Designing a minibinder against a DUF3310 domain

A tyrosine stands near the start of a helix in this DUF3310 domain-containing protein, offering a broad aromatic face amid many lysines and arginines. A 93-residue helical minibinder was varied against this site. All structures, and all verdicts on whether binding rose, fell or held steady, came from computation rather than measurement.

Target: MNKEIPSYYIGKTYKIEARKVVEDFQADSYNLGTAITYLLRAGKKEGNPAEQDIRKAISHLHFELERIYGKSKTRTGGLAQTGGKL

Starting binder: SKEELKEEIRELAEELVNEIREEHPEVSEEVVEEMVKKIIKYSKDPKKISKVQFKFATKLIYEYGIDADDLFDESSTFNKIMRKMIEVAEEMQ

Folding the sequences together gives this model.
Amino acid sequence: MNKEIPSYYIGKTYKIEARKVVEDFQADSYNLGTAITYLLRAGKKEGNPAEQDIRKAISHLHFELERIYGKSKTRTGGLAQTGGKL
Amino acid sequence: SKEELKEEIRELAEELVNEIREEHPEVSEEVVEEMVKKIIKYSKDPKKISKVQFKFATKLIYEYGIDADDLFDESSTFNKIMRKMIEVAEEMQ
């Protein structure tokens, strides 16, 4: 039984599904894929003002920056590159 | 160690199964186990695990009608578990 995809996940001009955009462009990053999903639907889901979905996207972009920053700190081994107590 | 990281992935996978069982009982146990098994299979590769995780989330949203906000919200246990699995995968690299 096919489920109907909510209209706010389907593009108006070309009928592209939001999940396909994420899978094609950003499948390698869970946080970016989630953020893009909220941006593509922002202002389109009844009961969800655009501001609310924009804030959710921002939260996931912050998660991605935290992941990237954490990798940099972990990979550099702490103090050697940050100039801590040089 | 890699053995400790593999154990942590297994523990996170059990938490994910339990979270879905408690919060989304309409999802068949077979689907949950199949998708979690795929997450574990790719748990050494942060990019591949992210791809499988997103496919799992969209399967729940599109096939089971689960609200994306229940899965992706920043306070969601589902989202927290998924992000932690990526951190473990990065440590395994």

That tyrosine, the target's Tyr30, began surrounded by the binder's third, fourth and fifth helices. Each variant put replacements into the running best, initially the starting binder, and was compared with it.

1. Changing glutamate 23 to lysine, glutamine 53 to leucine and asparagine 79 to aspartate sharply decreased predicted affinity. Binder position 23 stayed clear of the target, Leu53 still touched the target's Tyr30, and Asp79 gained hydrogen bonds to that tyrosine and nearby His60. However, the binder shifted, and its Ser50 lost its packing against the target's Ser29 and Tyr30.

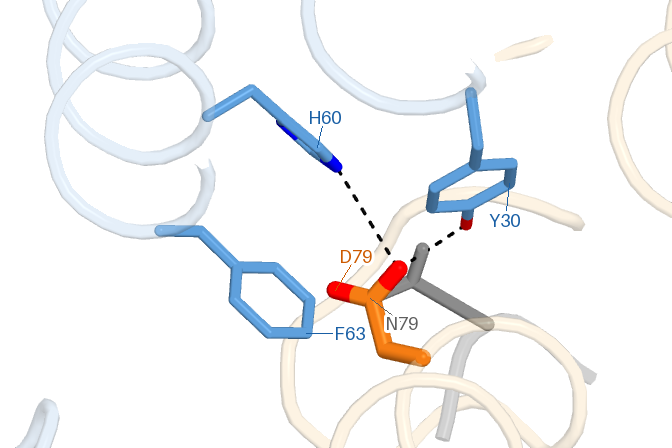
Asparagine 79 to aspartate near Tyr30, His60 and Phe63, with the old side chain gray, the new one orange and target residues blue. Only one of the repeated predictions is pictured each time, with dashes for its possible hydrogen bonds; the discussion ignores those that don't recur across predictions.

2. Aspartate 67 to tryptophan, with phenylalanine 78 to methionine, gave a poorer predicted binder. Asp67, in a binder loop, had formed a salt bridge with the target's Lys45. Tryptophan could only lean against that lysine, so the lost charge pairing may have mattered. Position 78 gave up just a glancing contact with the target's Tyr30.

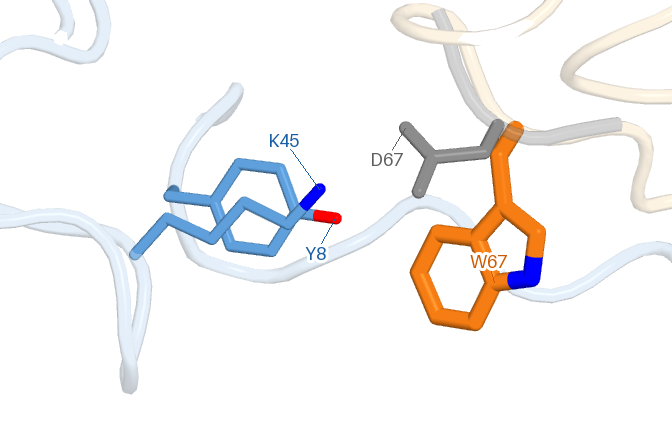
Aspartate 67 to tryptophan, with the target's Tyr8 and Lys45.

3. With phenylalanine 72 to asparagine and glutamate 74 to lysine, predicted affinity fell steeply, and the binder could not be placed reliably. Its Phe72 had nestled against the target's Tyr30, Thr34 and Tyr38, while its Glu74 hydrogen-bonded to Ser59 and touched Phe63. Either lost hydrophobic packing or a positive charge beside this basic surface could have been responsible.

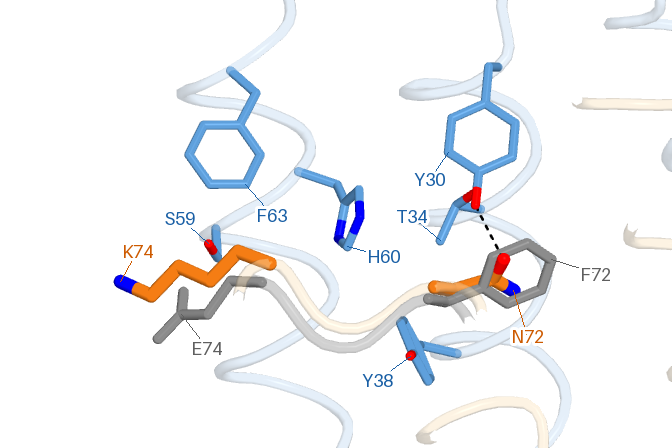
Phenylalanine 72 to asparagine and glutamate 74 to lysine, with the target's Tyr30, Tyr38, Ser59 and Phe63.

4. Lysine 51 to tryptophan, aspartate 69 to tyrosine and phenylalanine 72 to serine made a far poorer predicted binder, with no dependable binding position. The binder's Lys51 had met the target's Ala27 backbone to backbone. Its Asp69 had formed salt bridges with the target's Arg41 and Lys56, which tyrosine cannot do, and serine offered little of Phe72's nonpolar surface.

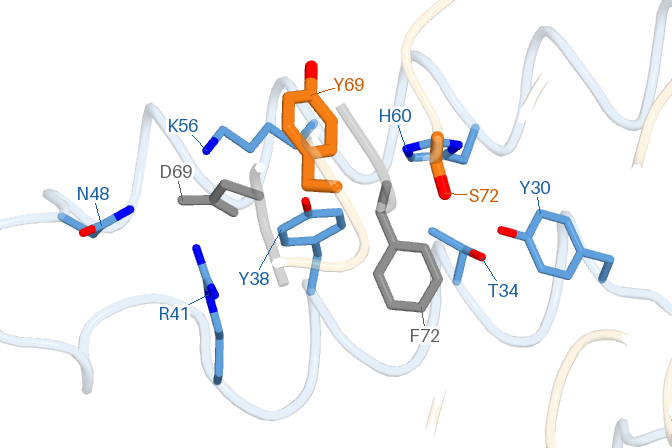
Aspartate 69 to tyrosine and phenylalanine 72 to serine, laid onto the earlier design's pose near the target's Tyr38, Arg41 and Lys56.

5. Lysine 47 to glutamine, leucine 71 to valine and glutamate 74 to arginine greatly decreased predicted affinity and left the binder's placement uncertain. Lys47 had rested against the target's Asp28, and Leu71 had only grazed its Tyr30. As in variant 3, binder position 74 turned positive, perhaps unwelcome near the target's Lys56, though neither variant tested this alone.

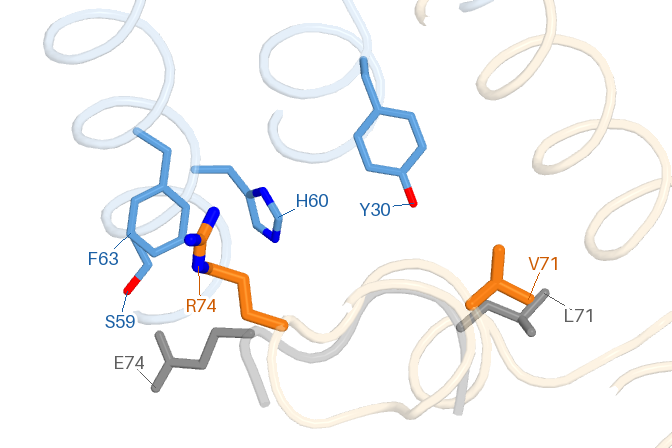
Glutamate 74 to arginine and leucine 71 to valine, with the target's Tyr30, Ser59, His60 and Phe63.

6. After glutamine 53 to tyrosine, tyrosine 62 to leucine and arginine 83 to methionine, predicted affinity decreased. The binder's Tyr62 had spanned the target's Ile5, Tyr9 and Arg19, whereas leucine reached only Ile5, suggesting that a broad ring fitted better. Tyr53 kept its contact with the target's Tyr30, and Met83 added one.

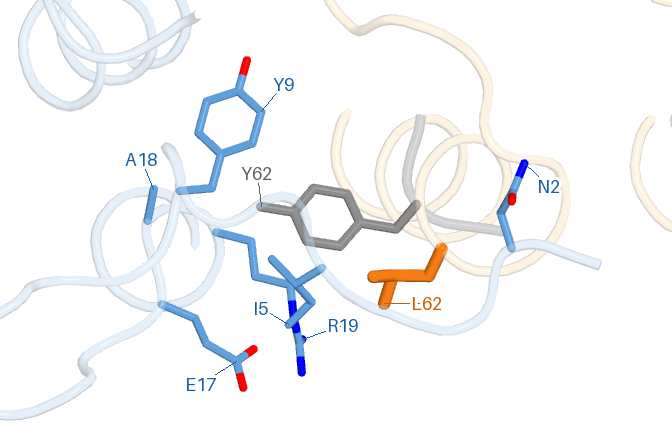
Tyrosine 62 to leucine, with the target's Ile5, Tyr9 and Arg19.

7. Serine 50 to leucine and glutamate 74 to tryptophan produced a much poorer predicted binder. Ser50 had hydrogen-bonded to the backbone of the target's Tyr30, but leucine, which has no polar side-chain group, made no lasting contact. Trp74 still touched the target's Phe63 but lost the bond to Ser59, and the whole binder moved.

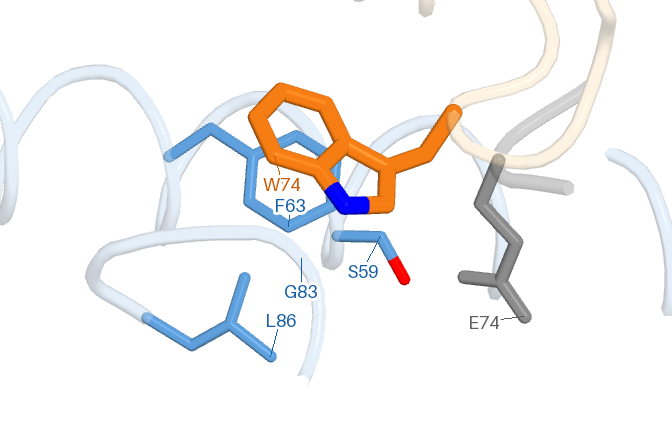
Glutamate 74 to tryptophan, with the target's Ser59 and Phe63.

8. Phenylalanine 54 to valine, alongside arginine 83 to tyrosine, caused a large drop in predicted affinity. Phe54, on the binder's third helix, had reached the target's Val22 and Gly33; the shorter valine met Ala27 and Tyr30 instead. Tyr83 gained hydrogen bonds to the target's Asn31 and His60. A glycine leaves room for a bulky partner, and valine may have underfilled that space.

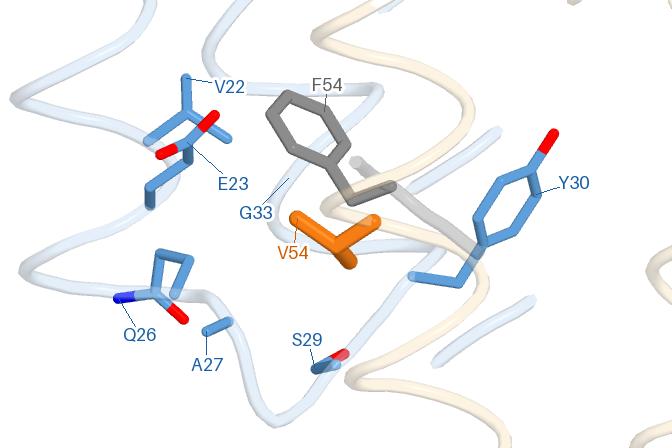
Phenylalanine 54 to valine, with the target's Val22, Ala27, Tyr30 and Gly33.

9. Phenylalanine 72 to leucine left predicted affinity about the same. Leu72 no longer packed against the target's Tyr30 and Tyr38, but retained its contact with Thr34 and its backbone hydrogen bond to His60. A sizeable nonpolar side chain apparently sufficed here. The running best nevertheless kept phenylalanine.

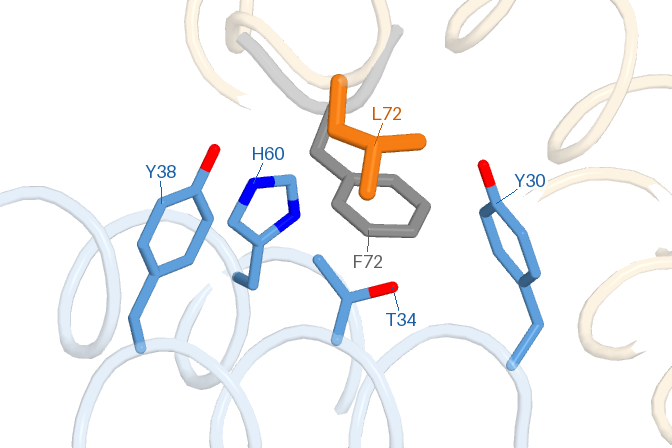
Phenylalanine 72 to leucine, with the target's Tyr30, Thr34, Tyr38 and His60.

10. Lysine 47 to glutamine, glutamate 63 to glutamine and tyrosine 64 to serine yielded a poorer predicted binder. Gln47 still touched the target's Asp28, but binder position 63 lost a backbone hydrogen bond to the target's Lys3, and position 64 no longer brushed that lysine. The binder's Asp69 also drew near the target's like-charged Asp53. No single cause stood out.

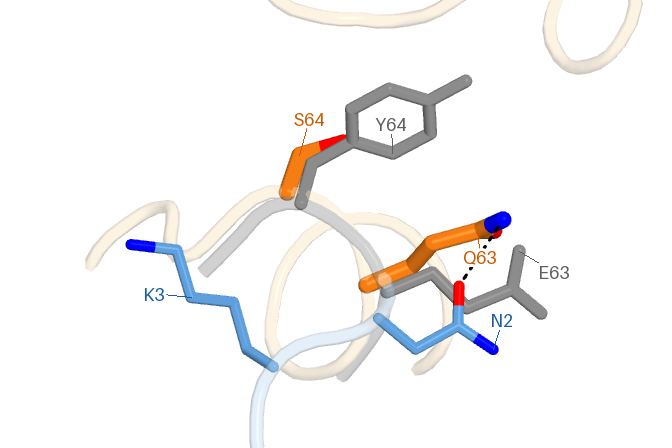
Glutamate 63 to glutamine and tyrosine 64 to serine, with the target's Asn2 and Lys3.

11. With serine 50 to glutamine and alanine 68 to threonine, predicted affinity increased. The longer Gln50 kept the hydrogen bond to the backbone of the target's Tyr30 and added one to that of Asp28. On the fourth helix, where alanine had scarcely reached the target, Thr68 hydrogen-bonded to Tyr9 and settled against Tyr38. Either could have helped, and both entered the running best.

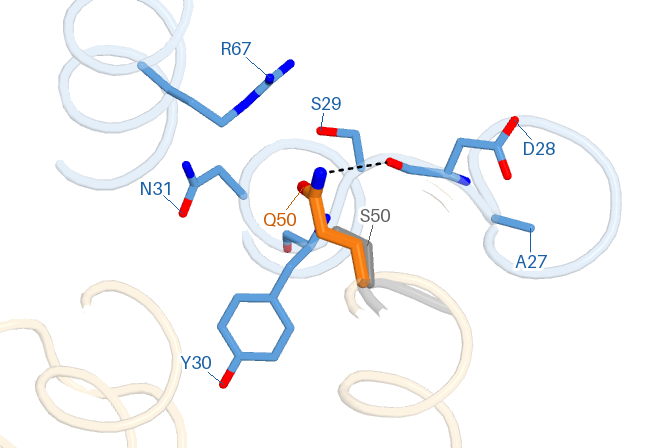
Serine 50 to glutamine, with the target's Asp28, Ser29 and Tyr30.

12. Phenylalanine 54 to glycine, arginine 83 to glutamate and glutamate 90 to arginine made a far poorer predicted binder. Gly54 had no side chain to cover the target's Val22 and Gly33. On the fifth helix, the charge reversals ended position 83's contact with the target's Phe63 and position 90's salt bridge with Arg67. The binder also changed position.

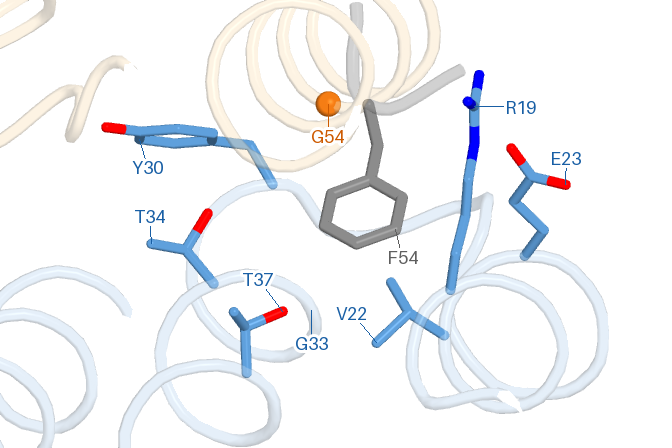
Phenylalanine 54 to glycine, with the target's Val22, Tyr30 and Gly33.

13. Phenylalanine 54 to serine, with glycine 65 to glutamine, decreased predicted affinity. Ser54 hydrogen-bonded to the target's backbone at Gln26 and Ala27, and Gln65, in a binder loop, did so at Glu4. The packing against the target's Val22 and Gly33 was gone again, however, and these polar contacts seemingly could not replace it.

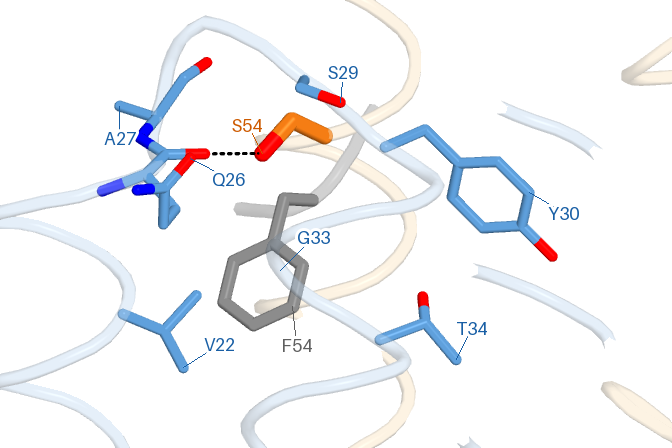
Phenylalanine 54 to serine, with the target's Val22, Gln26, Ala27 and Gly33.

14. Isoleucine 86 to leucine alone gave a poorer predicted binder. Ile86, on the fifth helix, had lain against the target's Tyr30, while leucine met Arg67 instead. The two side chains are isomers, so the difference probably came from shape, with isoleucine's branching better suited to the tyrosine.

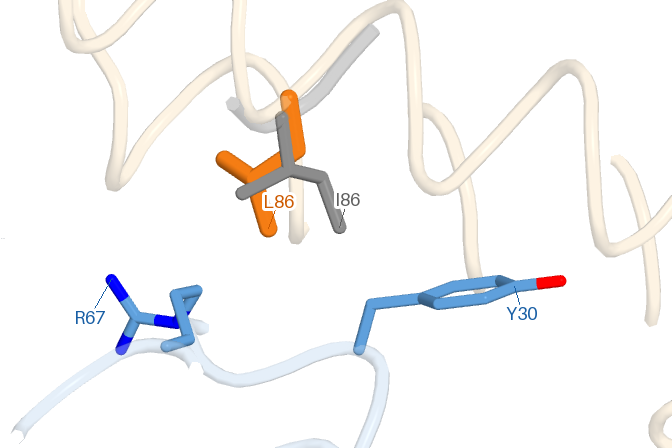
Isoleucine 86 to leucine, with the target's Tyr30 and Arg67.

15. On changing glutamine 50 to methionine and arginine 83 to serine, predicted affinity plunged, and no trustworthy complex emerged. Methionine lacks the amide with which Gln50 had bonded to the target's backbone, and serine was probably too short to reach the target's Phe63 as Arg83 had. Their effects could not be separated.

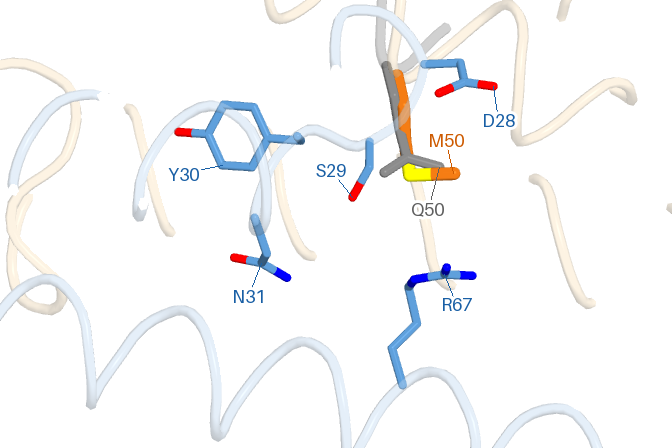
Glutamine 50 to methionine, with the target's Asp28, Ser29 and Tyr30.

16. Glutamine 50 to serine and isoleucine 86 to threonine resulted in a much poorer predicted binder. The restored Ser50 still hydrogen-bonded to the target's backbone, at Ala27, Ser29 and Tyr30. The smaller, more polar Thr86 lost the target's Tyr30 and only skimmed Arg67. That echoed variant 14, although the reversal at binder position 50 may also have contributed.

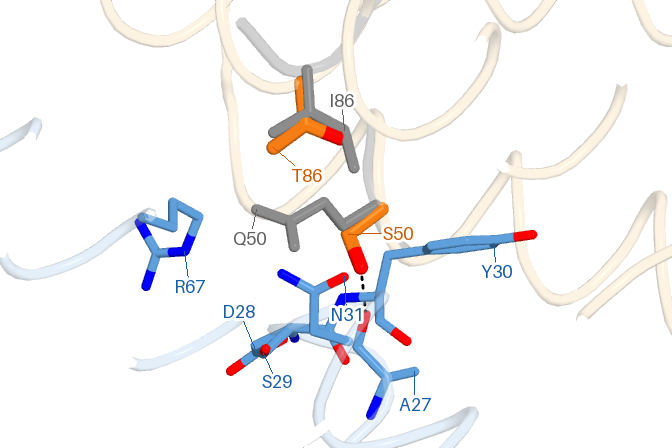
Glutamine 50 to serine and isoleucine 86 to threonine, with the target's Ala27, Ser29, Tyr30 and Arg67.

17. Glutamine 50 to glycine, glutamine 53 to leucine and tyrosine 62 to arginine decreased predicted affinity severely. Gly50 lost the hydrogen bonds to the target's backbone, and Leu53 slipped off its Tyr30. Arg62 no longer touched the target's Tyr9 and brought a positive charge close to its Arg19, a likely source of repulsion.

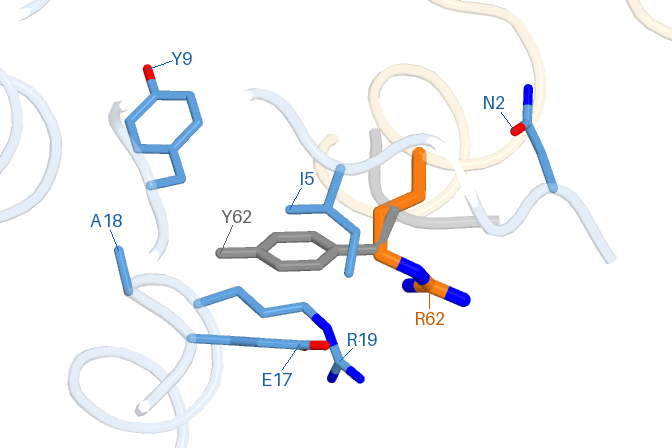
Tyrosine 62 to arginine, with the target's Ile5, Tyr9 and Arg19.

18. Glutamate 74 to proline made a better predicted binder. This loop position gave up its hydrogen bond to the target's Ser59, but the compact ring fitted against Lys56, Ser59, His60 and Phe63. Nearby, the binder's Asp73 gained a backbone hydrogen bond to the target's Tyr38. Snug packing, and perhaps a stiffer loop, seemed to outweigh the lost bond. Pro74 joined the running best.

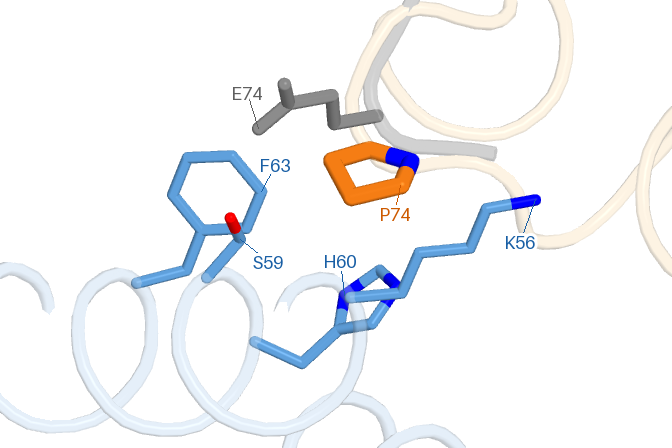
Glutamate 74 to proline, with the target's Lys56, Ser59, His60 and Phe63.

19. With threonine 58 to leucine, tyrosine 62 to phenylalanine and glutamate 90 to aspartate, predicted affinity increased. Thr58 had touched the target's Arg19, and the larger, nonpolar leucine also covered Val22 and Glu23. Phe62 kept the ring contacts with the target's Ile5, Tyr9 and Arg19, and Asp90 preserved the salt bridge to Arg67. The binder's Glu63 also paired with the target's Arg19. All three replacements were retained, their individual contributions unknown.

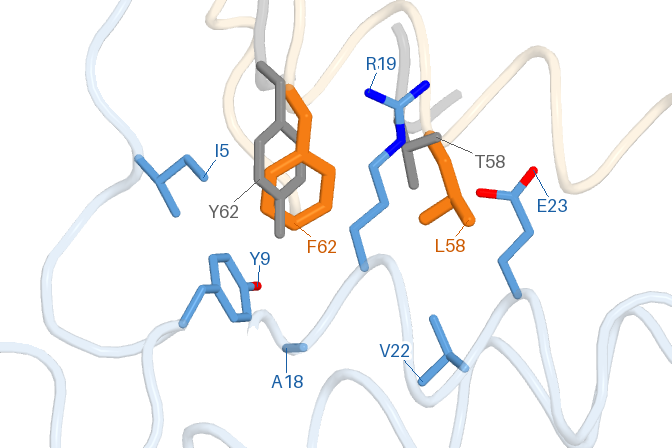
Tyrosine 62 to phenylalanine and threonine 58 to leucine, with the target's Ile5, Tyr9, Arg19, Val22 and Glu23.

Variant 19 was the best overall, combining Gln50, Leu58, Phe62, Thr68, Pro74 and Asp90. It was a far better predicted binder than the starting design, with a confidently modelled interface.

Final binder: SKEELKEEIRELAEELVNEIREEHPEVSEEVVEEMVKKIIKYSKDPKKIQKVQFKFALKLIFEYGIDTDDLFDPSSTFNKIMRKMIEVADEMQ

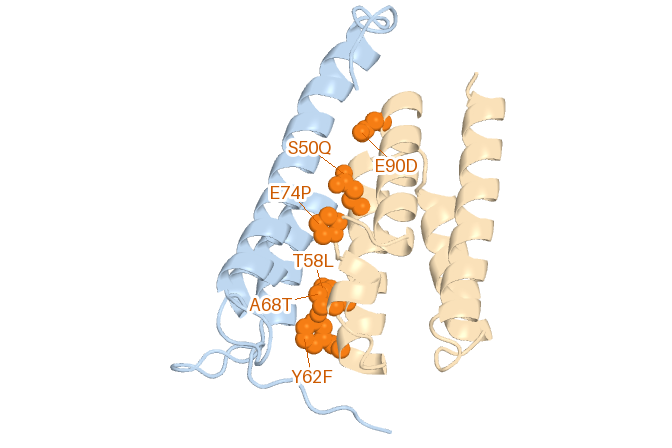
The final complex, with the target pale blue, the binder pale orange and side chains that differ from the start as orange spheres.

The predictions favored close nonpolar packing, with isoleucine at binder position 86 against the target's Tyr30, phenylalanine at 54 over Val22 and Gly33, and phenylalanine or leucine at 72 beside Thr34. They also favored proline at 74 against the helix bearing the target's His60, an aromatic ring at 62 and, as part of a combination, leucine at 58.

Around that core, the preferred designs had hydrogen-bonding side chains at binder positions 50 and 68, and acidic ones at 67, 69 and 90 facing the target's Lys45, Arg41, Lys56 and Arg67. The predictions argued against small residues at 54, small polar ones at 72, nonpolar ones at 50, and positive charges at 62, 74 or 90, though all these warnings came from combined replacements. Extra hydrogen bonds did not rescue variants that surrendered core packing.